Target, avidin from Sinorhizobium: MWRCGATMILLSVMGARMRIMGGVIAALMLVSSAEAQSISAGSTWVNDGGSELTIVSISNEGELTGTYVNKVTGFDCQNETMAVKGWLDGNLLSFTVRWKNANKDCASITSWTGYFAAGKIFTDWDLVYTAANTGLPTHLKESNVFRPK

Starting binder, a 124-residue nanobody (VHH): QVQLVESGGGLVQAGDSLTLSCAASGRTDSIIIMGWFRQHPGKEREFVASINFINRSKYYADSVKGRFTISRDDVKNMVYLQMNSLKPEDTAVYYCAALVRVRNADNAENYDYWGQGTQVTVSS

In silico complex, binder last:
């Protein structure tokens, strides 16, 4: 940080954001915002299992649409593209997949609720399905963390 | 806790069939997937087959596809591996394993509970 002429910290920047002077040497800062990417239309996110959430649209009222592809081996509808519907409110979000498309019907629904922080989406999810051994509906719940793809 | 006990191993000739069984007890309601793995002498355990308890989807390693069939009896809490057209390279200790979280089913490191194994020996 320093006094050698110009200023400021800026922390992370030269390849990243606008600074400017420097023969003054300095430019200020064209800061790459890749680490600070927010949830936006066109963004794709991946969790630890390799599954992918793509945000397609976000309305002025915060309604989001997108797609989800499960990549976890041995689990439902792997590699099938599913429609996503949900909501975004600031850093808070929810989204839901009904596990059915033209190719497969996995007879289940998952909803995620969560928040964006530190460049990631932290979620808890709830999968509902009919248990084969009882014929009764039941839930499976876990956490997921999504990172930018 | 989940306990798993394999049975049905033994010595057979190439071309024979054999059925392995895995009995699950304890908190079996936590099981999402049951898998079979095998360990050849001096090697790491490798994936053989899995069955998903949610919708009964089945998954097989390429080396056994078409010869082995995994199945489940919900009432008895039993999972079976029917092994047909056995080859000497199928000789291994076979392990039953249970997966209780949504993780890749073909990765042994993701399985939380394991049986003690049963030896299958296929002579030429």
């Amino acid at each position: 940080m320093w006094r050698c002429g110009a200023t400021m910290i800026l922390l992370s920047v030269m390849g990243a954001r606008m600074r400017i002077m420097g023969g003054v040497i300095a430019a200020l800062m064209l800061v790459s915002s890749a680490e600070a990417q927010s949830i936006s239309a066109g963004s794709t996110w991946v969790n630890d299992g390799g599954s992918e959430l793509t945000i397609v649209s976000i309305s002025n009222e915060g309604e989001l649409t997108g797609t989800y592809v499960n990549k976890v081996t041995g689990f439902d509808c792997q590699n099938e593209t599913m429609a996503v519907k949900g909501w975004l409110d600031g850093n808070l979000l929810s989204f839901t997949v009904r596990w059915k498309n033209a190719n497969k019907d996995c007879a289940s629904i998952t909803s995620w609720t969560g928040y964006f922080a530190a460049g990631k989406i932290f979620t808890d999810w709830d999968l509902v399905y009919t248990a084969a051994n009882t014929g009764l509906p039941t839930h499976l719940k876990e956490s997921n963390v999504f990172r930018p793809k | 806790q989940v306990q798993l006990v394999e049975s049905g191993g033994g010595l057979v000739q190439a071309g024979d069939s054999l059925t392995l069984s895995c009995a699950a007890s304890g908190r079996t309601d936590s099981i999402i997937i049951m898998g079979w793995f095998r360990q050849h002498p001096g090697k790491e355990r490798e994936f053989v087959a899995s069955i998903n308890f949610i919708n009964r989807s089945k998954y097989y390693a390429d080396s056994v596809k078409g010869r082995f069939t995994i199945s489940r009896d919900d009432v008895k809490n039993m999972v079976y591996l029917q092994m047909n057209s056995l080859k000497p390279e199928d000789t291994a200790v076979y392990y039953c394993a249970a997966l209780v979280r949504v993780r890749n089913a073909d990765n042994a490191e993701n399985y939380d509970y394991w049986g003690q194994g049963t030896q299958v020996t296929v002579s030429s």

The site on the target comprises a loop from Lys71 to Cys77, the loop residues Cys106 and Ala132 to Thr134, and the strand residues Ser108, Trp125, Leu127, Tyr129 to Ala131, Leu140 and Glu142. Numbering is sequential along each chain and follows no antibody scheme. All structures and binding outcomes described here are computed predictions, and none is an experimental measurement.

At the start, the binder's Ile32, Ile33, Leu99 and Val102 gather around target Phe75. CDR2 hydrogen-bonds to target Gly74 and Asp76, while CDR3 meets target Thr73, Trp125 and Glu142. Each round makes one or more replacements in the current lead, initially the starting binder, and is judged against it.

In round 1, when N55S is applied, binding to the target is predicted to strengthen. Binder Asn55, in CDR2, hydrogen-bonds to target Asp76, and serine keeps that bond. Its shorter side chain may present a donor to the carboxylate more comfortably, although the contacts alone do not account for the gain. The Ser55 design becomes the current lead.

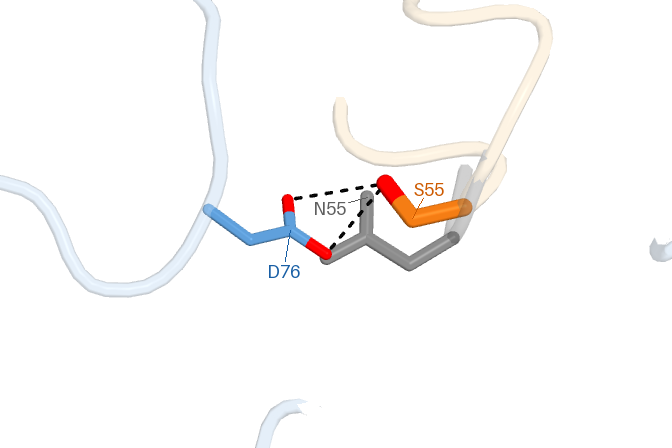
N55S beside target Asp76, with the old side chain in gray, the new one in orange and target residues in blue. Each close-up shows one of several predicted models, with close polar atoms joined by dashes; the text goes by what most predictions agree on, which may be fewer bonds.

In round 2, combining I32T and S55G is predicted to hinder binding. In CDR1, Ile32 rests against target Phe75 and Leu140, whereas the smaller, more polar threonine reaches only Phe75. Glycine at 55 has no hydroxyl and gives up the hydrogen bond to target Asp76. The backbone of binder Arg56 picks up a bond to Asp76, but CDR3 loses some contact with target Thr73 and Glu142. Either replacement could be responsible, and neither is kept.

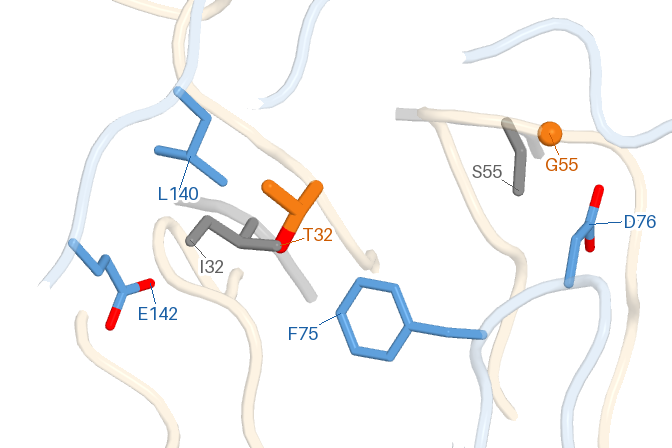
I32T and S55G with target Phe75, Asp76, Leu140 and Glu142.

Round 3 makes the replacement R103F, and the predicted outcome for binding is a decline. In the current lead, Arg103 of CDR3 forms a salt bridge with target Glu142. Phenylalanine cannot pair with a carboxylate and only grazes target Val72, Thr73 and Phe75. The lost charge pair is the likely cause, and Arg103 stays.

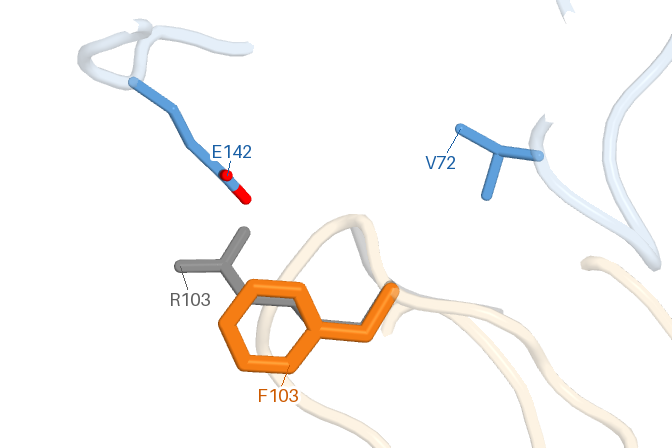
R103F with target Val72 and Glu142.

In round 4, when S55D is applied, modelled binding weakens sharply. Serine's hydrogen bond to target Asp76 gives way to an aspartate that lies against Phe75 and Asp76 and bonds to the Asp76 backbone. Nearby, binder Ser57 loses its own bond to Asp76 and turns to the backbone of target Gly74, while binder Ile33 and Arg56 lose contact with target Phe75 and Ala132, respectively. In this setting, placing one carboxylate near another while removing donors to Asp76 is plausibly costly. The lead retains Ser55.

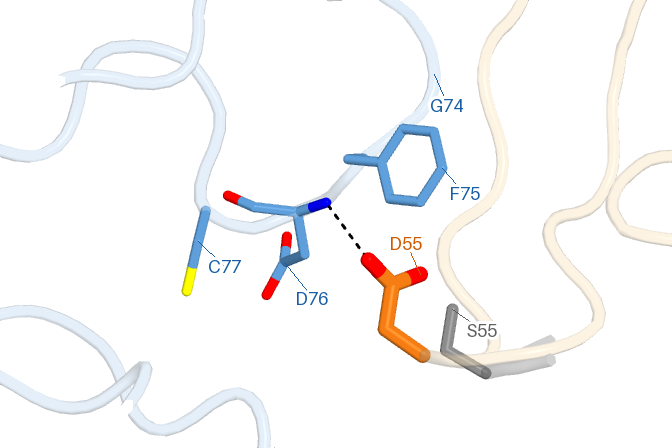
S55D with target Gly74, Phe75, Asp76 and Cys77.

In round 5, pairing S55P with R103N is predicted to hinder binding severely. The binder cannot be placed reliably on the target, so its new contacts are unknown. Proline lacks the hydroxyl that bonds to target Asp76 and constrains the CDR2 backbone, while asparagine lacks the charge that pairs with target Glu142. Their effects cannot be separated, and both are discarded.

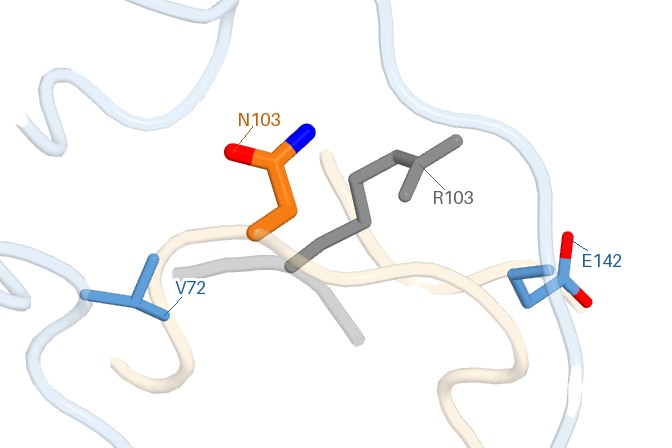
R103N with target Val72 and Glu142.

Round 6 makes three replacements in CDR2, F53Y, S55D and S57H, and the predicted outcome is an improvement. Phe53 has no consistent partner, and tyrosine only brushes target Tyr129. Asp55 again lies against target Asp76 and bonds to its backbone. Histidine at 57 preserves serine's hydrogen bond to Asp76 and adds a ring that covers target Gly74, Phe75 and Asp76. Binder Asn52 and Tyr59 gain contact with the same target loop, while Ile32, Ile33 and Leu99 lose some.

Comparison with round 4 shows that the predicted effect of Asp55 depends on its neighbors. His57 may accommodate it by continuing to satisfy the Asp76 carboxylate, but its contribution is not separated from that of Tyr53. All three replacements enter the current lead.

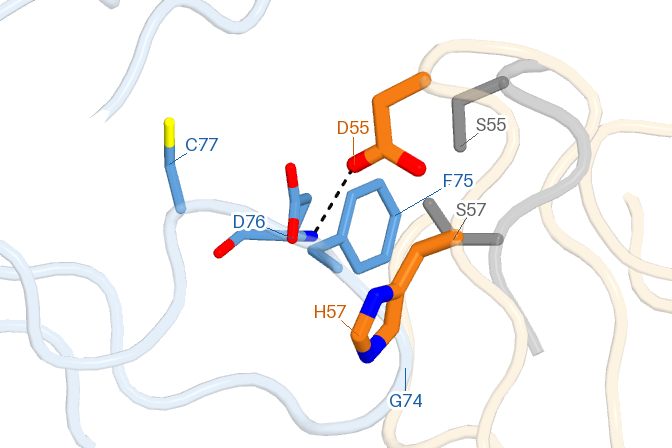
S57H and S55D with target Gly74, Phe75, Asp76 and Cys77.

In round 7, when D55N is applied, binding is expected to weaken. Asparagine is close to aspartate in size, yet it loses the bond to the backbone of target Asp76 and makes only faint contact with Asp76 and Ala132. Binder His57 also leaves target Gly74 and Phe75, and Asn52 leaves Phe75, although CDR1 regains some contact there. This suggests that Asp55 and His57 seat CDR2 together, with the carboxylate a better acceptor for the target backbone than the amide. Asp55 stays.

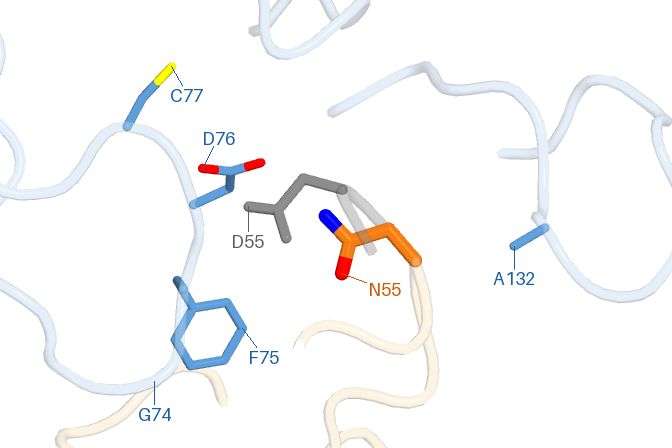
D55N with target Gly74, Phe75, Asp76, Cys77 and Ala132.

In round 8, the CDR3 replacements R101Y and D106E are together predicted to hinder binding greatly. In the lead, binder Arg101 lies against target Glu142, and binder Asp106 both touches and hydrogen-bonds to target Thr73. The variant has no dependable binding orientation. Removing a positive charge near Glu142 or lengthening the acid beside Thr73 could each unsettle CDR3, and neither replacement is kept.

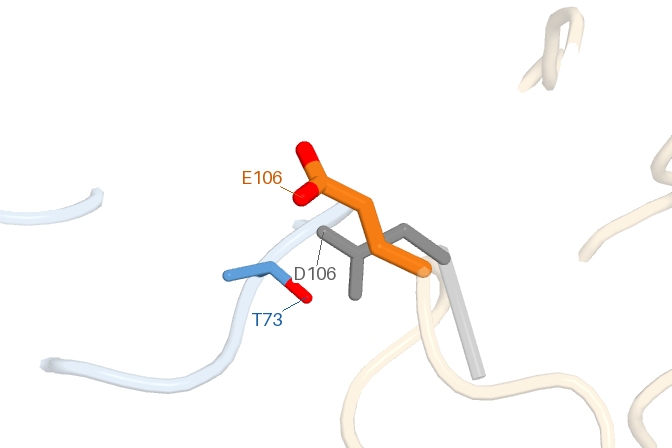
D106E beside target Thr73.

Round 9 makes the replacement N104D, and predicted binding is essentially unchanged. Asparagine and aspartate at this CDR3 position both hydrogen-bond to the backbone of target Thr73. Their similar reach and shared ability to accept a hydrogen bond probably make them interchangeable here. The lead retains Asn104.

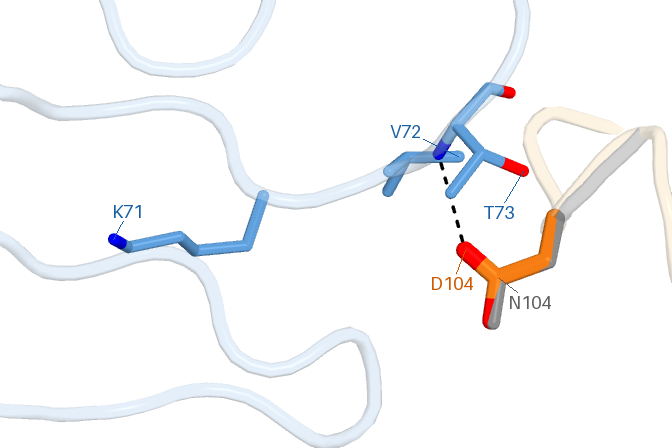
N104D with target Lys71, Val72 and Thr73.

In round 10, when I32V and N104D are applied together, predicted binding strengthens. Asp104 again keeps the bond to the target Thr73 backbone. Ile32 rests on target Leu140, whereas the shorter valine only skims Phe75, Tyr129 and Leu140. The new contacts arise elsewhere: the backbone of binder Thr28 bonds to target Asn133, and binder Tyr53 touches Asn133 and forms a backbone-to-backbone bond with target Ala132.

Because N104D alone is neutral, the comparison points to Val32, at least in the presence of Asp104. A smaller nonpolar side chain may let CDR1 and CDR2 settle nearer the target's Ala132 loop. Both replacements join the current lead.

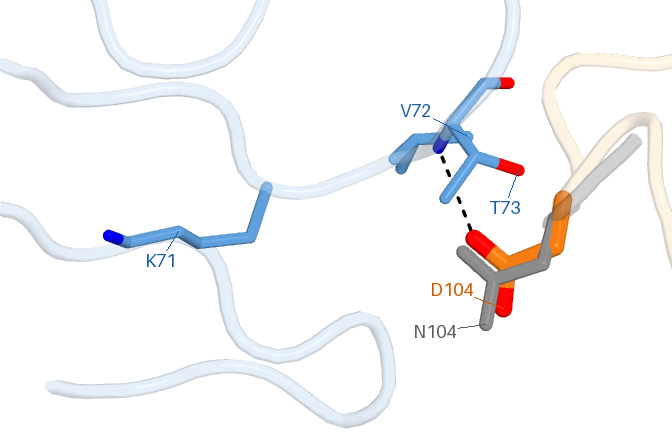
N104D beside target Lys71, Val72 and Thr73.

In round 11, D104E is predicted to hinder binding markedly. Glutamate keeps the charge but loses the bond to the target Thr73 backbone, making only glancing contact with target Gly49, Val72 and Thr73. Binder Val102 also loses contact with Val72. The extra methylene probably carries the acceptor past its partner, so length appears to matter more than charge at 104. Aspartate stays.

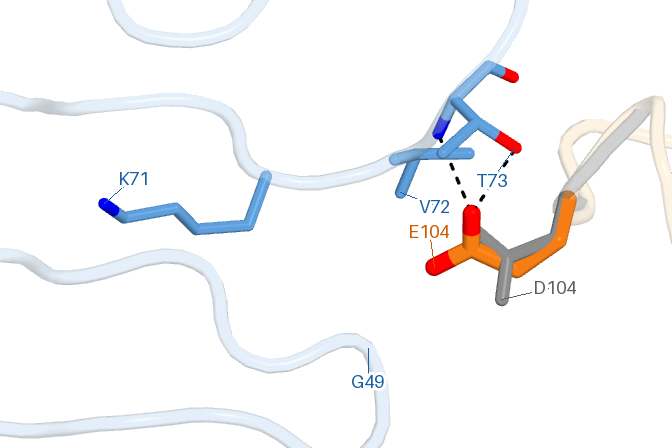
D104E with target Gly49, Lys71, Val72 and Thr73.

Round 12 makes the replacements N52D and R101S, and the predicted outcome is a steep decline. Binder Asn52 bonds to the backbone of target Gly74 and touches Phe75, but aspartate hardly engages that loop. Serine at 101 scarcely reaches target Glu142. Binder Tyr53 and Asp55 also lose their bonds to the target backbone. Both replacements make the binder more negative near an acidic site, and Asp52 lacks the amide donor, so either may contribute. The lead is unchanged.

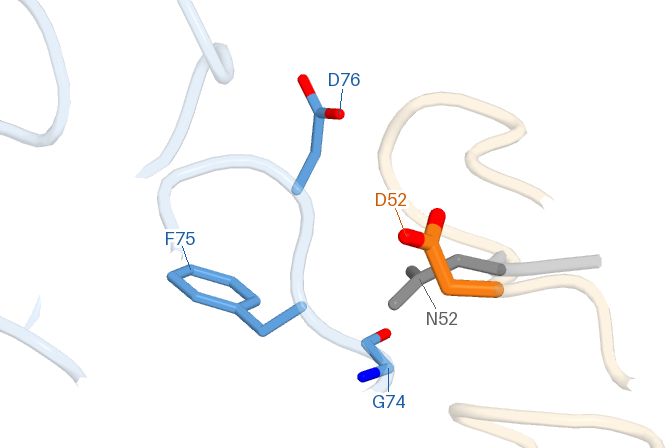
N52D with target Gly74, Phe75 and Asp76.

In round 13, when D55V is applied, modelled binding weakens substantially. In the current lead, Asp55 touches target Phe75, Asp76 and Cys106 and bonds to the Asp76 backbone. Valine still meets Asp76 and Cys106 but loses Phe75, and its side chain cannot hydrogen-bond. Binder Asp106 also loses some contact with target Thr73. Nonpolar contact seems a poor substitute for the backbone bond, and valine is not kept.

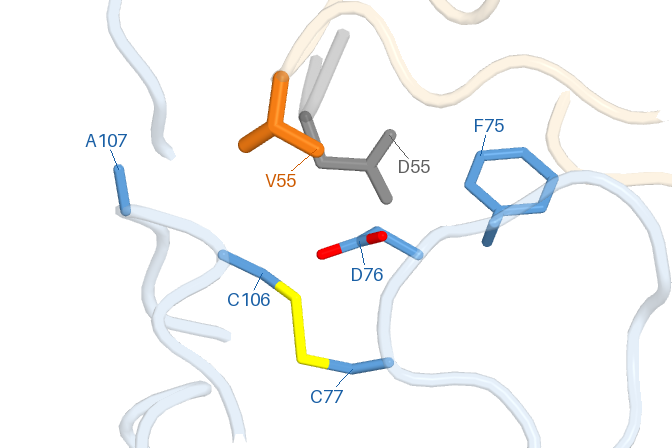
D55V with target Phe75, Asp76, Cys77, Cys106 and Ala107.

In round 14, D55H is predicted to hinder binding considerably. Histidine leaves target Phe75 and Asp76, instead resting against target Cys106 and bonding to its backbone. Binder Val32 gains contact with target Leu140, but Thr28 and Tyr53 lose target Asn133. The larger ring may displace CDR2, so that a hydrogen bond to a different partner does not compensate. Asp55 remains.

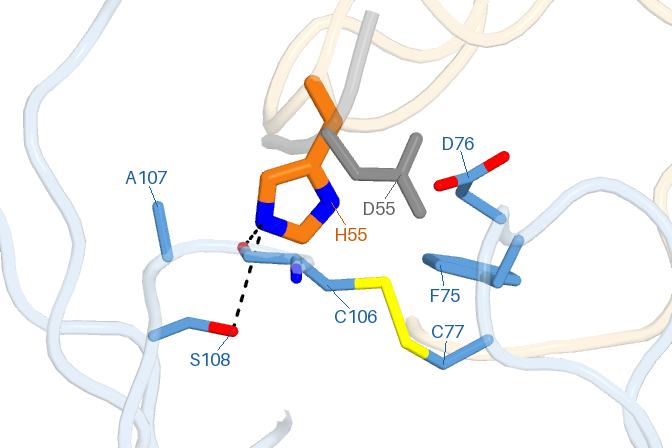
D55H with target Phe75, Asp76, Cys77, Cys106, Ala107 and Ser108.

Round 15 makes the replacements Y53A, Y59L and V102I, and the predicted outcome is a decline. Alanine at 53 loses tyrosine's contacts with target Ala132 and Asn133, and binder Thr28 loses its bond to Asn133. Leucine at 59 makes only slight contact with target Thr73 and Gly74, which the tyrosine covers. Isoleucine at 102 preserves valine's contacts with target Val72, Phe75 and Trp125 and its backbone bond to Glu142, and adds Leu140. The contacts suggest that removing the aromatic rings is the cost, but no replacement is tested alone. None is carried forward.

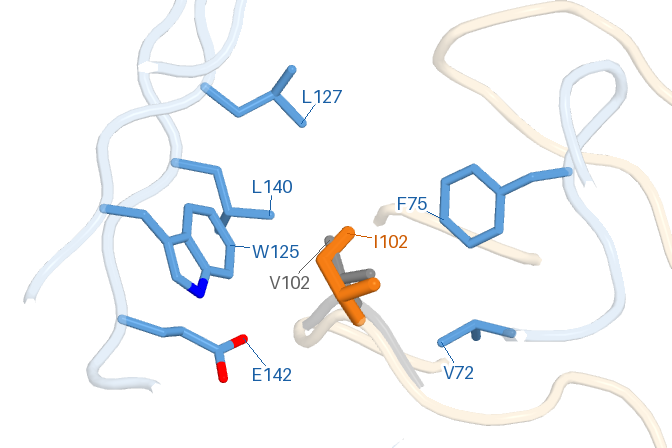
V102I with target Val72, Phe75, Trp125, Leu127, Leu140 and Glu142.

In round 16, when D55T and H57L are applied, binding is expected to weaken greatly. Threonine hydrogen-bonds to target Asp76 but gives up aspartate's bond to the backbone and its contacts with target Phe75 and Cys106. Leucine still touches Phe75 and Asp76 but loses histidine's hydrogen bond and its contact with target Gly74. Binder Thr28 and Tyr53 also release target Asn133 and Ala132. Small gains at binder Val32 and Asp104 apparently cannot offset the disturbed CDR2, and both replacements are discarded.

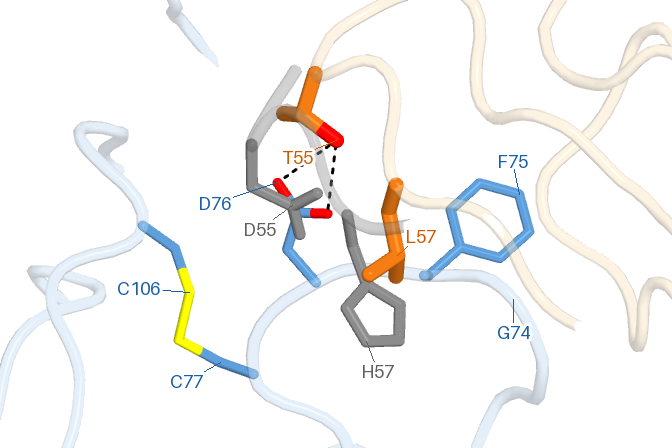
H57L and D55T with target Gly74, Phe75, Asp76, Cys77 and Cys106.

The best design overall is that of round 10, which carries I32V, F53Y, N55D, S57H and N104D. It is predicted to bind far better than the starting nanobody, and its interface is modelled with confidence.

Final binder: QVQLVESGGGLVQAGDSLTLSCAASGRTDSIVIMGWFRQHPGKEREFVASINYIDRHKYYADSVKGRFTISRDDVKNMVYLQMNSLKPEDTAVYYCAALVRVRDADNAENYDYWGQGTQVTVSS

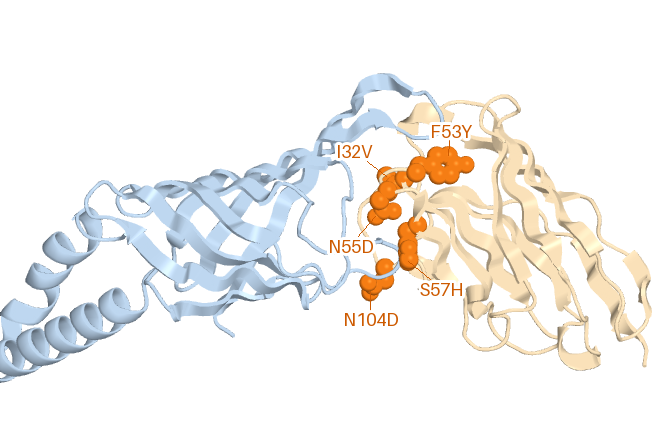
The whole final complex, with the target in pale blue, the binder in pale orange and side chains that differ from the start as orange spheres.

For this target, the predictions favor a binder that grips the Thr73 to Asp76 loop from CDR2 and CDR3. In CDR2, they favor an amide at 52 facing the target Gly74 backbone, aspartate at 55 bonding to the Asp76 backbone, and histidine at 57 covering the loop while bonding to Asp76. Asp55 is favored only in the company of Tyr53 and His57; alongside Phe53 and Ser57, serine does better. Binder Ile33, Ile54 and Val102 supply nonpolar contact around target Phe75, and Tyr59 covers target Thr73 and Gly74. A small nonpolar residue at 32 accompanies the contacts of binder Thr28 and Tyr53 with the target's Ala132 loop.

In CDR3, the predictions favor arginine at 103 to pair with target Glu142 and a short acceptor, asparagine or aspartate, at 104 for the target Thr73 backbone. They also support retaining binder Arg101 and Asp106, although these are changed only in combinations. They disfavor a longer acid at 104, nonpolar or bulky residues at 55, and combinations that remove the CDR2 aromatic rings or the positive charge near target Glu142.